Researcher: A nanobody against this site has to cover oily patches on a set of helices while accommodating the lysines and polar side chains among them. The target is Stage VI sporulation protein F from Bacillota.

Target sequence: MDIKHKVGDIVSRIKNDKDFSEKFKRDPAAAIETVIGVNLPNDQVNAMIAGVQAKLTSDKAGDLLGSFKKLF

Starting nanobody: QVQLQESGGGLVQAGGSLRLSCAASGSILSLYVVGWYRQAPGKQRELVAVIENERPIYADSVKGRFTISRDNAKNTVYLQMDSLRPEDTAVYYCNAVDIITPDEQYWGQGTQVTVSS

Predicted structure:
Amino acid sequence: MDIKHKVGDIVSRIKNDKDFSEKFKRDPAAAIETVIGVNLPNDQVNAMIAGVQAKLTSDKAGDLLGSFKKLF
Amino acid sequence: QVQLQESGGGLVQAGGSLRLSCAASGSILSLYVVGWYRQAPGKQRELVAVIENERPIYADSVKGRFTISRDNAKNTVYLQMDSLRPEDTAVYYCNAVDIITPDEQYWGQGTQVTVSS
């Protein structure tokens, strides 16, 4: 199983499937299981969450910084 | 969807320290940009610190004195406040902005910090 490839699949689902994105925010381990088909150990779930977070935030980093700068 | 609970405020003498906590439930905080705001009586609420993807950003007035950090295992964000001054007196609010839908944001109830001279 390619963890990096699966992170990409999860990010794509989050962007394109509102019900999945809500499930991922509420219970990421369960949401990951629906994509991967197996229940992962906690350390691997946490690694996948970190990968998903990093990809989502890198896609928006410039816009978010501008928004927060205006609030200072 | 996410519920935020601040704690750790109180009365402290100038030069002292406090650590604020923002504990979250209902959603994992790692999918949010988390910030601390403060509001003194009669003043507008101002952003103090924000953490995005493990990268902190601070207001100039608190740089070098305050440290924002995140503990994903506890689903909690902290604000360590050192070298406190009377002008830091305010209600401090935790705020979470959803990375996926950034127009959705959530607030805690606030915790009072009072710094006496």

Modeller: Every structure here, and every gain, loss or lack of change, is a computational estimate rather than a measurement. Numbering is sequential along each chain and follows no antibody scheme. Each candidate is made from, and compared with, the best design so far, called the baseline.

Researcher: In the binder's CDR1 loop, Ser30 makes a hydrogen bond from its backbone to target Gln53. What does Ser30Phe do?

Modeller: It is predicted to diminish binding, so the starting design remains the baseline. The phenylalanine cannot be placed reliably, which leaves no contacts to explain the result.

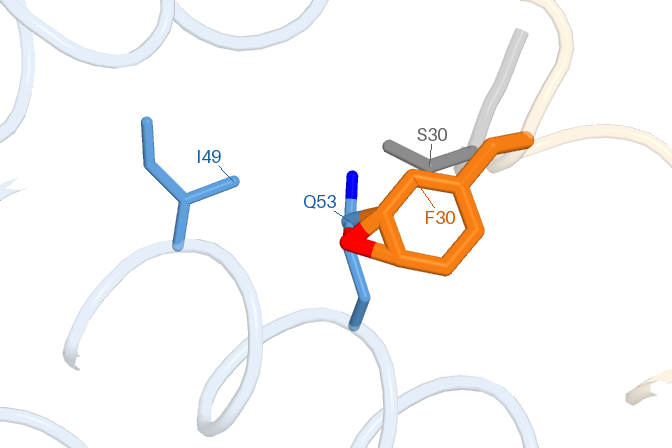
Ser30Phe, with the old side chain in gray, the new one in orange, and target Ile49 and Gln53 in blue. Here and below, any dashes link polar atoms that lie close in one sampled model; the text follows the consensus of the predictions, so the two can differ.

Researcher: Binder Asn53, in CDR2, only grazes target Gln53, Ala54 and Thr57. How does Asn53Gly fare?

Modeller: The modelled interface improves, and this candidate becomes the baseline. Glycine keeps just a faint contact with target Gln53. Elsewhere, binder Ser27 gains a hydrogen bond to the backbone of target Lys25, while binder Ser30 loses its bond to target Gln53. Removing the side chain may let the loops settle more comfortably against the target.

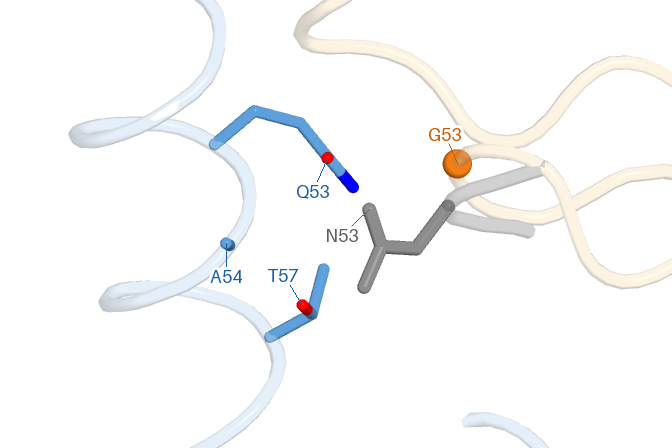
Asn53Gly beside target Gln53, Ala54 and Thr57.

Researcher: Also in CDR2, Ala59 rests against target Phe72. What about Ala59Thr?

Modeller: The predicted effect is negative, and alanine stays. Threonine meets the same ring, so the contacts do not explain the drop. A branched side chain with a hydroxyl may suit this nonpolar spot less well than a simple methyl.

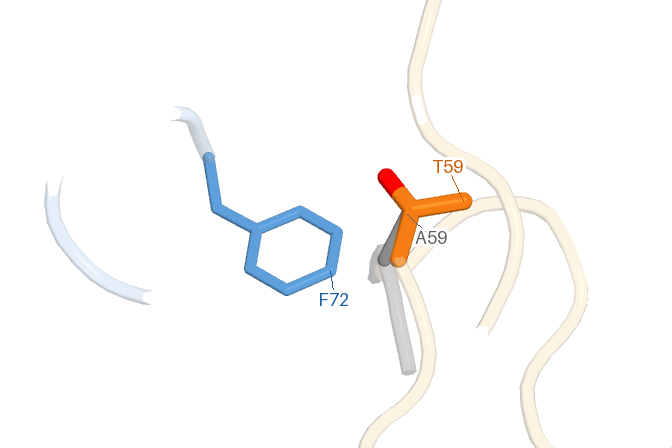
Ala59Thr next to target Phe72.

Researcher: Thr101 in CDR3 makes marginal contact with target Lys25. What happens with Thr101Asp?

Modeller: It is predicted to boost binding and joins Gly53 in the baseline. The aspartate forms a salt bridge with target Lys18. Binder Arg55 now packs against target Leu65, and binder Asp98 against target Lys25, although binder Glu52 comes near the similarly charged target Asp63. The new charge pair and added packing plausibly outweigh that repulsion.

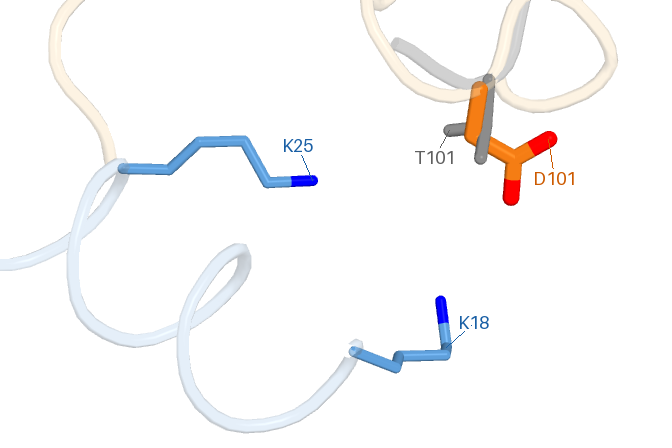
Thr101Asp with target Lys18 and Lys25.

Researcher: Its CDR3 neighbour Pro102 lies against target Leu64. How does Pro102Gly compare?

Modeller: It underperforms in silico and is not kept. Glycine merely brushes target Lys60, the packing on Leu64 is gone, and binder Asp98 stops packing against target Lys25. Proline probably supplies both a small nonpolar surface and a restrained backbone, and glycine offers neither.

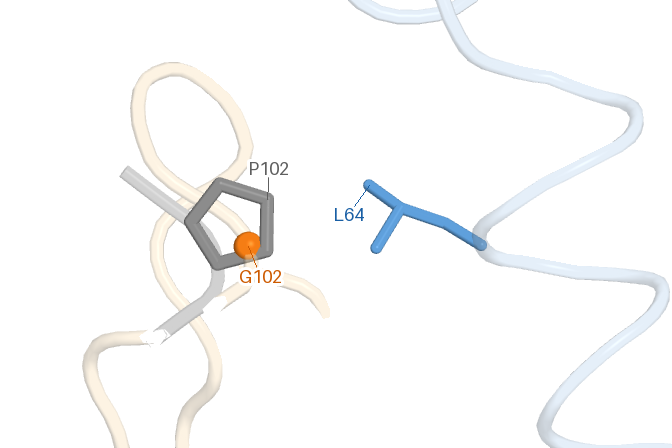
Pro102Gly near target Leu64.

Researcher: In the same loop, Ile100 contacts target Ile14, Lys25 and Leu56. What is the prediction for Ile100Phe?

Modeller: It is predicted to be severely damaging, so isoleucine stays. The new residue has no dependable position. A broad, rigid ring may not fit a space that suits isoleucine, but there are no contacts to confirm that.

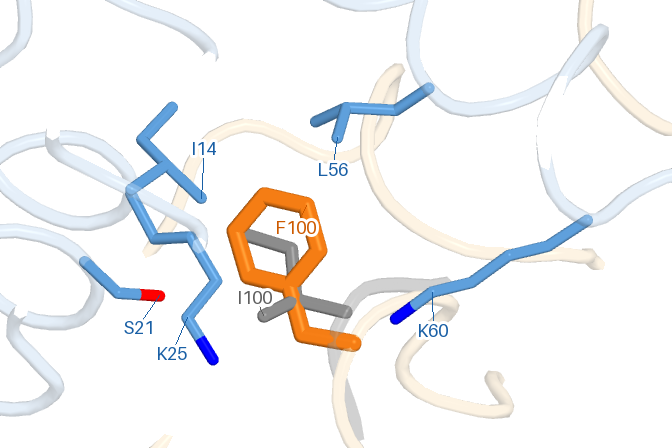
Ile100Phe among target Ile14, Ser21, Lys25, Leu56 and Lys60.

Researcher: Val33 in CDR1 sits against target Leu64 and Phe68. What does Val33Met bring?

Modeller: The modelled interface deteriorates sharply, and valine is retained. Methionine keeps both partners and also reaches target Leu65, but binder Ile28 loses its packing on target Ile49. The longer chain may push the surfaces out of register, so that a local gain costs a better fit elsewhere.

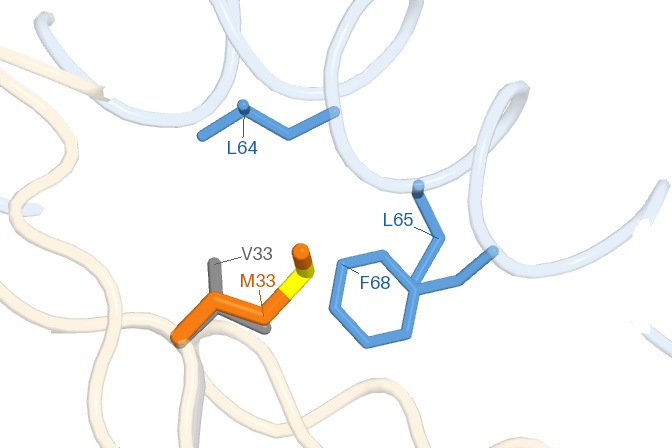
Val33Met with target Leu64, Leu65 and Phe68.

Researcher: Binder Gly53 is just within reach of target Gln53. What follows from Gly53Asp?

Modeller: The predicted effect is strongly negative, and the baseline is unchanged. The aspartate's placement is too uncertain to assign contacts. If this position benefits from glycine's small size or backbone freedom, aspartate would take that benefit away.

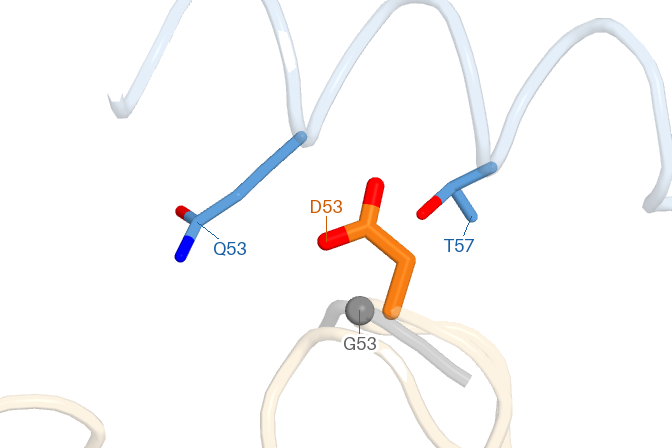
Gly53Asp beside target Gln53 and Thr57.

Researcher: Val97 in CDR3 leans on target Phe68. How does Val97Asn do?

Modeller: It is predicted to diminish binding and is dropped. Asparagine still meets the ring, but binder Pro102 loses its packing on target Leu64. Binder Glu52 is no longer close to target Asp63, yet that relief is evidently insufficient. A polar amide is probably a poorer partner for this hydrophobic patch than valine.

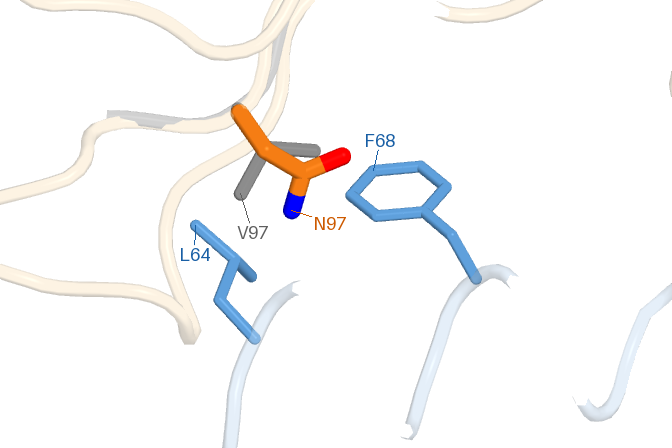
Val97Asn next to target Phe68.

Researcher: Back at binder Gly53, with its faint contact to target Gln53, what about Gly53Thr?

Modeller: That candidate underperforms in silico by a wide margin, so glycine stays. Threonine only skims target Thr57. Binder Glu52 moves away from target Asp63 but also loses its packing on target Leu65. Asparagine, aspartate and threonine all trail glycine, which suggests a constraint of space or backbone shape more than of charge.

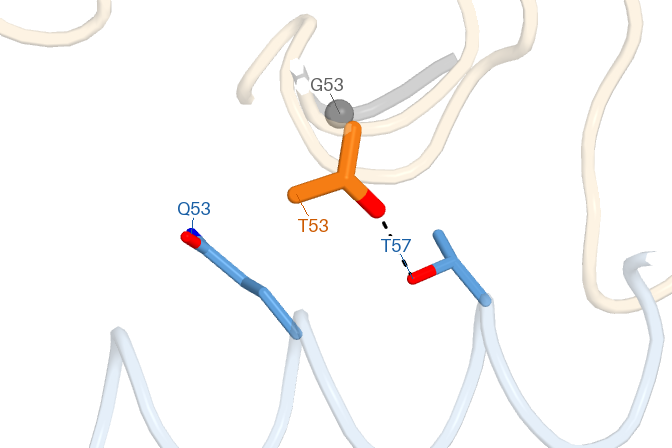
Gly53Thr with target Gln53 and Thr57.

Researcher: In the current baseline, binder Ser30 has only glancing contact with target Ile49 and Gln53. What does Ser30Phe do in this setting?

Modeller: Here it is predicted to be advantageous, and it is carried forward with Gly53 and Asp101. The ring packs against target Gln53, and binder Ile99 picks up packing on target Thr57. The same substitution is unfavourable in the starting design, so its effect depends on the background. Perhaps the rearrangement that accompanies Asn53Gly makes room for the ring, but Thr101Asp is present too, and no candidate separates their roles.

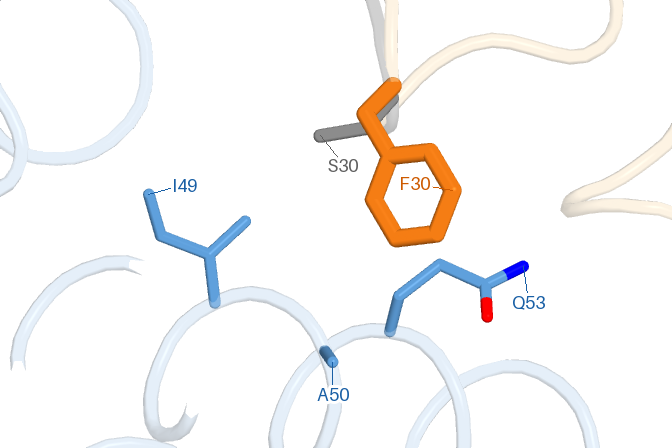
Ser30Phe with target Ile49, Ala50 and Gln53.

Researcher: Ile28 in CDR1 shares a backbone-to-backbone hydrogen bond with target Lys25 and nestles against target Pro28 and Ile49. What about Ile28Tyr?

Modeller: It is predicted to diminish binding greatly, and isoleucine remains. Tyrosine preserves the backbone bond and the contact with target Pro28 but loses Ile49. A new hydrogen bond from the backbone of binder Phe30 to target Gln53 does not compensate. A compact aliphatic side chain likely fits this spot better than a long aromatic one.

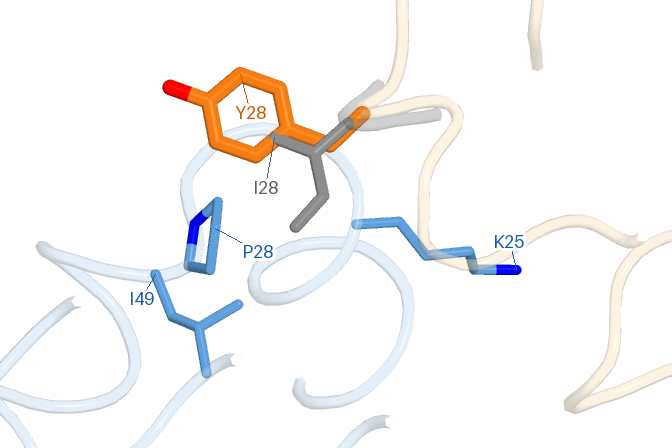
Ile28Tyr among target Lys25, Pro28 and Ile49.

Researcher: Binder Pro102 still rests on target Leu64. How does Pro102Leu compare?

Modeller: The modelled interface deteriorates markedly, so proline is kept. Leucine also packs against Leu64, and contacts alone do not account for the loss. With both glycine and leucine doing worse, the likely requirement is the shape that proline imposes on the loop.

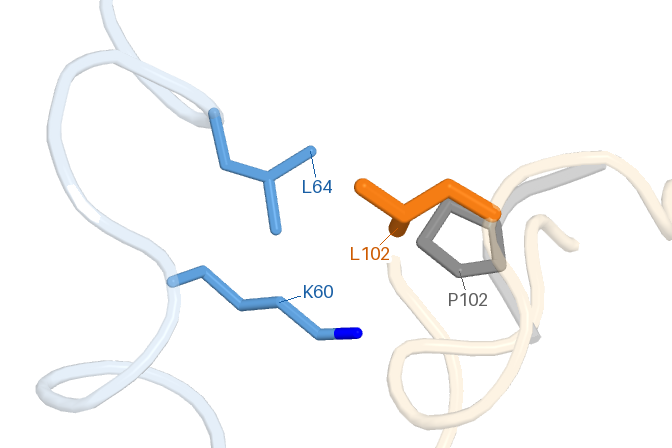
Pro102Leu near target Lys60 and Leu64.

Researcher: Binder Phe30 lies against target Gln53. What does adding a hydroxyl through Phe30Tyr change?

Modeller: It is predicted to be tolerated, with essentially no net change, and the baseline keeps phenylalanine. Tyrosine contacts target Ile49 and Ala50 as well as Gln53, while binder Ile99 loses its packing on target Thr57. These changes may roughly cancel.

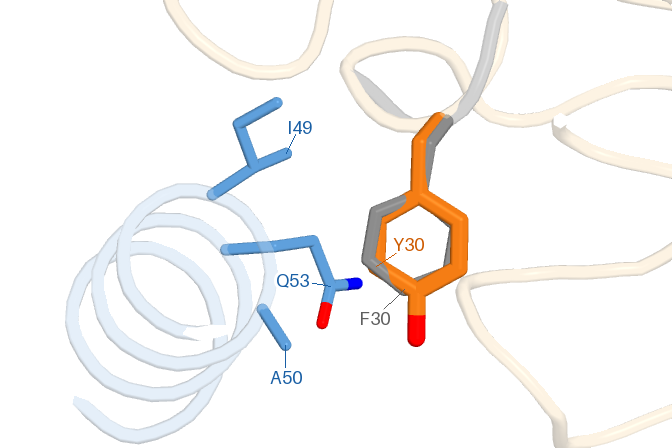
Phe30Tyr beside target Ile49, Ala50 and Gln53.

Researcher: Gly26 in CDR1 scarcely reaches target Arg26. What is the effect of Gly26Ala?

Modeller: It is predicted to be highly damaging and is not adopted. The alanine's position is unresolved, so contacts offer no explanation. Glycine allows backbone angles that other residues disfavour, and the start of this loop may need them.

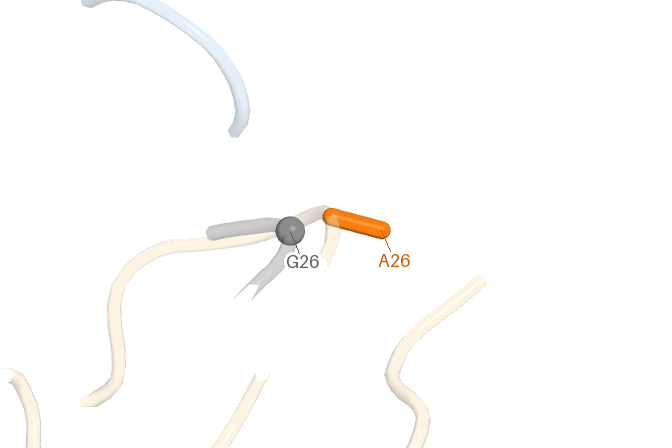
Gly26Ala, with no target residue close enough to be drawn.

Researcher: With Phe30 in place, binder Gly53 still lightly touches target Gln53. How does Gly53Asp fare on this baseline?

Modeller: The predicted effect is again strongly negative, and glycine stays. Aspartate only grazes target Gln53 and Thr57. Packing is lost between binder Ile28 and target Ile49, and between binder Ile99 and target Thr57. The side chain seems to add little of its own while disturbing both of the other loops.

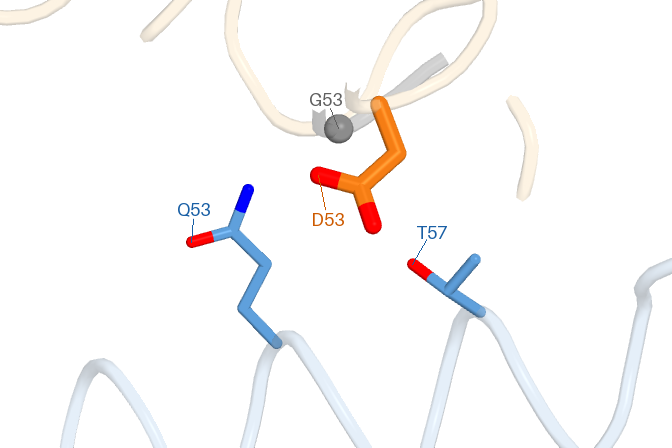
Gly53Asp near target Gln53 and Thr57.

Researcher: Which design comes out best overall?

Modeller: The one carrying Ser30Phe, Asn53Gly and Thr101Asp. It far outperforms the starting design in silico, and its interface is predicted with confidence.

Final nanobody: QVQLQESGGGLVQAGGSLRLSCAASGSILFLYVVGWYRQAPGKQRELVAVIEGERPIYADSVKGRFTISRDNAKNTVYLQMDSLRPEDTAVYYCNAVDIIDPDEQYWGQGTQVTVSS

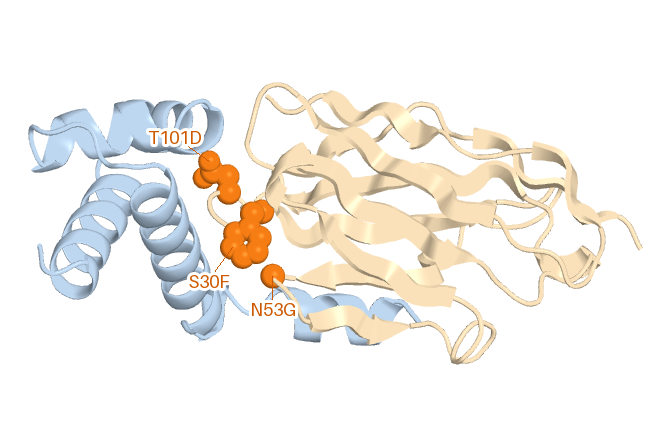
The whole final complex, with the target in pale blue, the binder in pale orange and the side chains that differ from the start as orange spheres.

Researcher: What does this target want from a binder?

Modeller: The predictions favour closely fitted hydrophobic side chains. Binder Ile28 covers target Pro28 and Ile49, binder Leu31 meets target Phe24, Lys25 and Gln53, and binder Ile99 and Ile100 cover the surface around target Leu56. The patch formed by target Leu64, Leu65, Phe68, Leu71 and Phe72 is met by binder Val33, Leu47, Val50, Ile57, Ala59, Val97 and Pro102.

Acidic residues in CDR3 appear to suit the target's lysines. Target Lys25 forms a salt bridge with binder Asp98 and a backbone hydrogen bond with binder Ile28. Aspartate is also favoured at binder position 101, though its bridge to target Lys18 is not among the final design's predicted contacts, so that explanation is tentative.

Within the binder's loops, the predictions favour glycine at 26 and 53, proline at 102, and phenylalanine or tyrosine at 30 once Gly53 and Asp101 are present. They argue against aromatic rings at 28 and 100, methionine at 33, and polar replacements at 59 and 97. Extra contacts at one position are worth judging by what happens to the packing across the rest of the interface.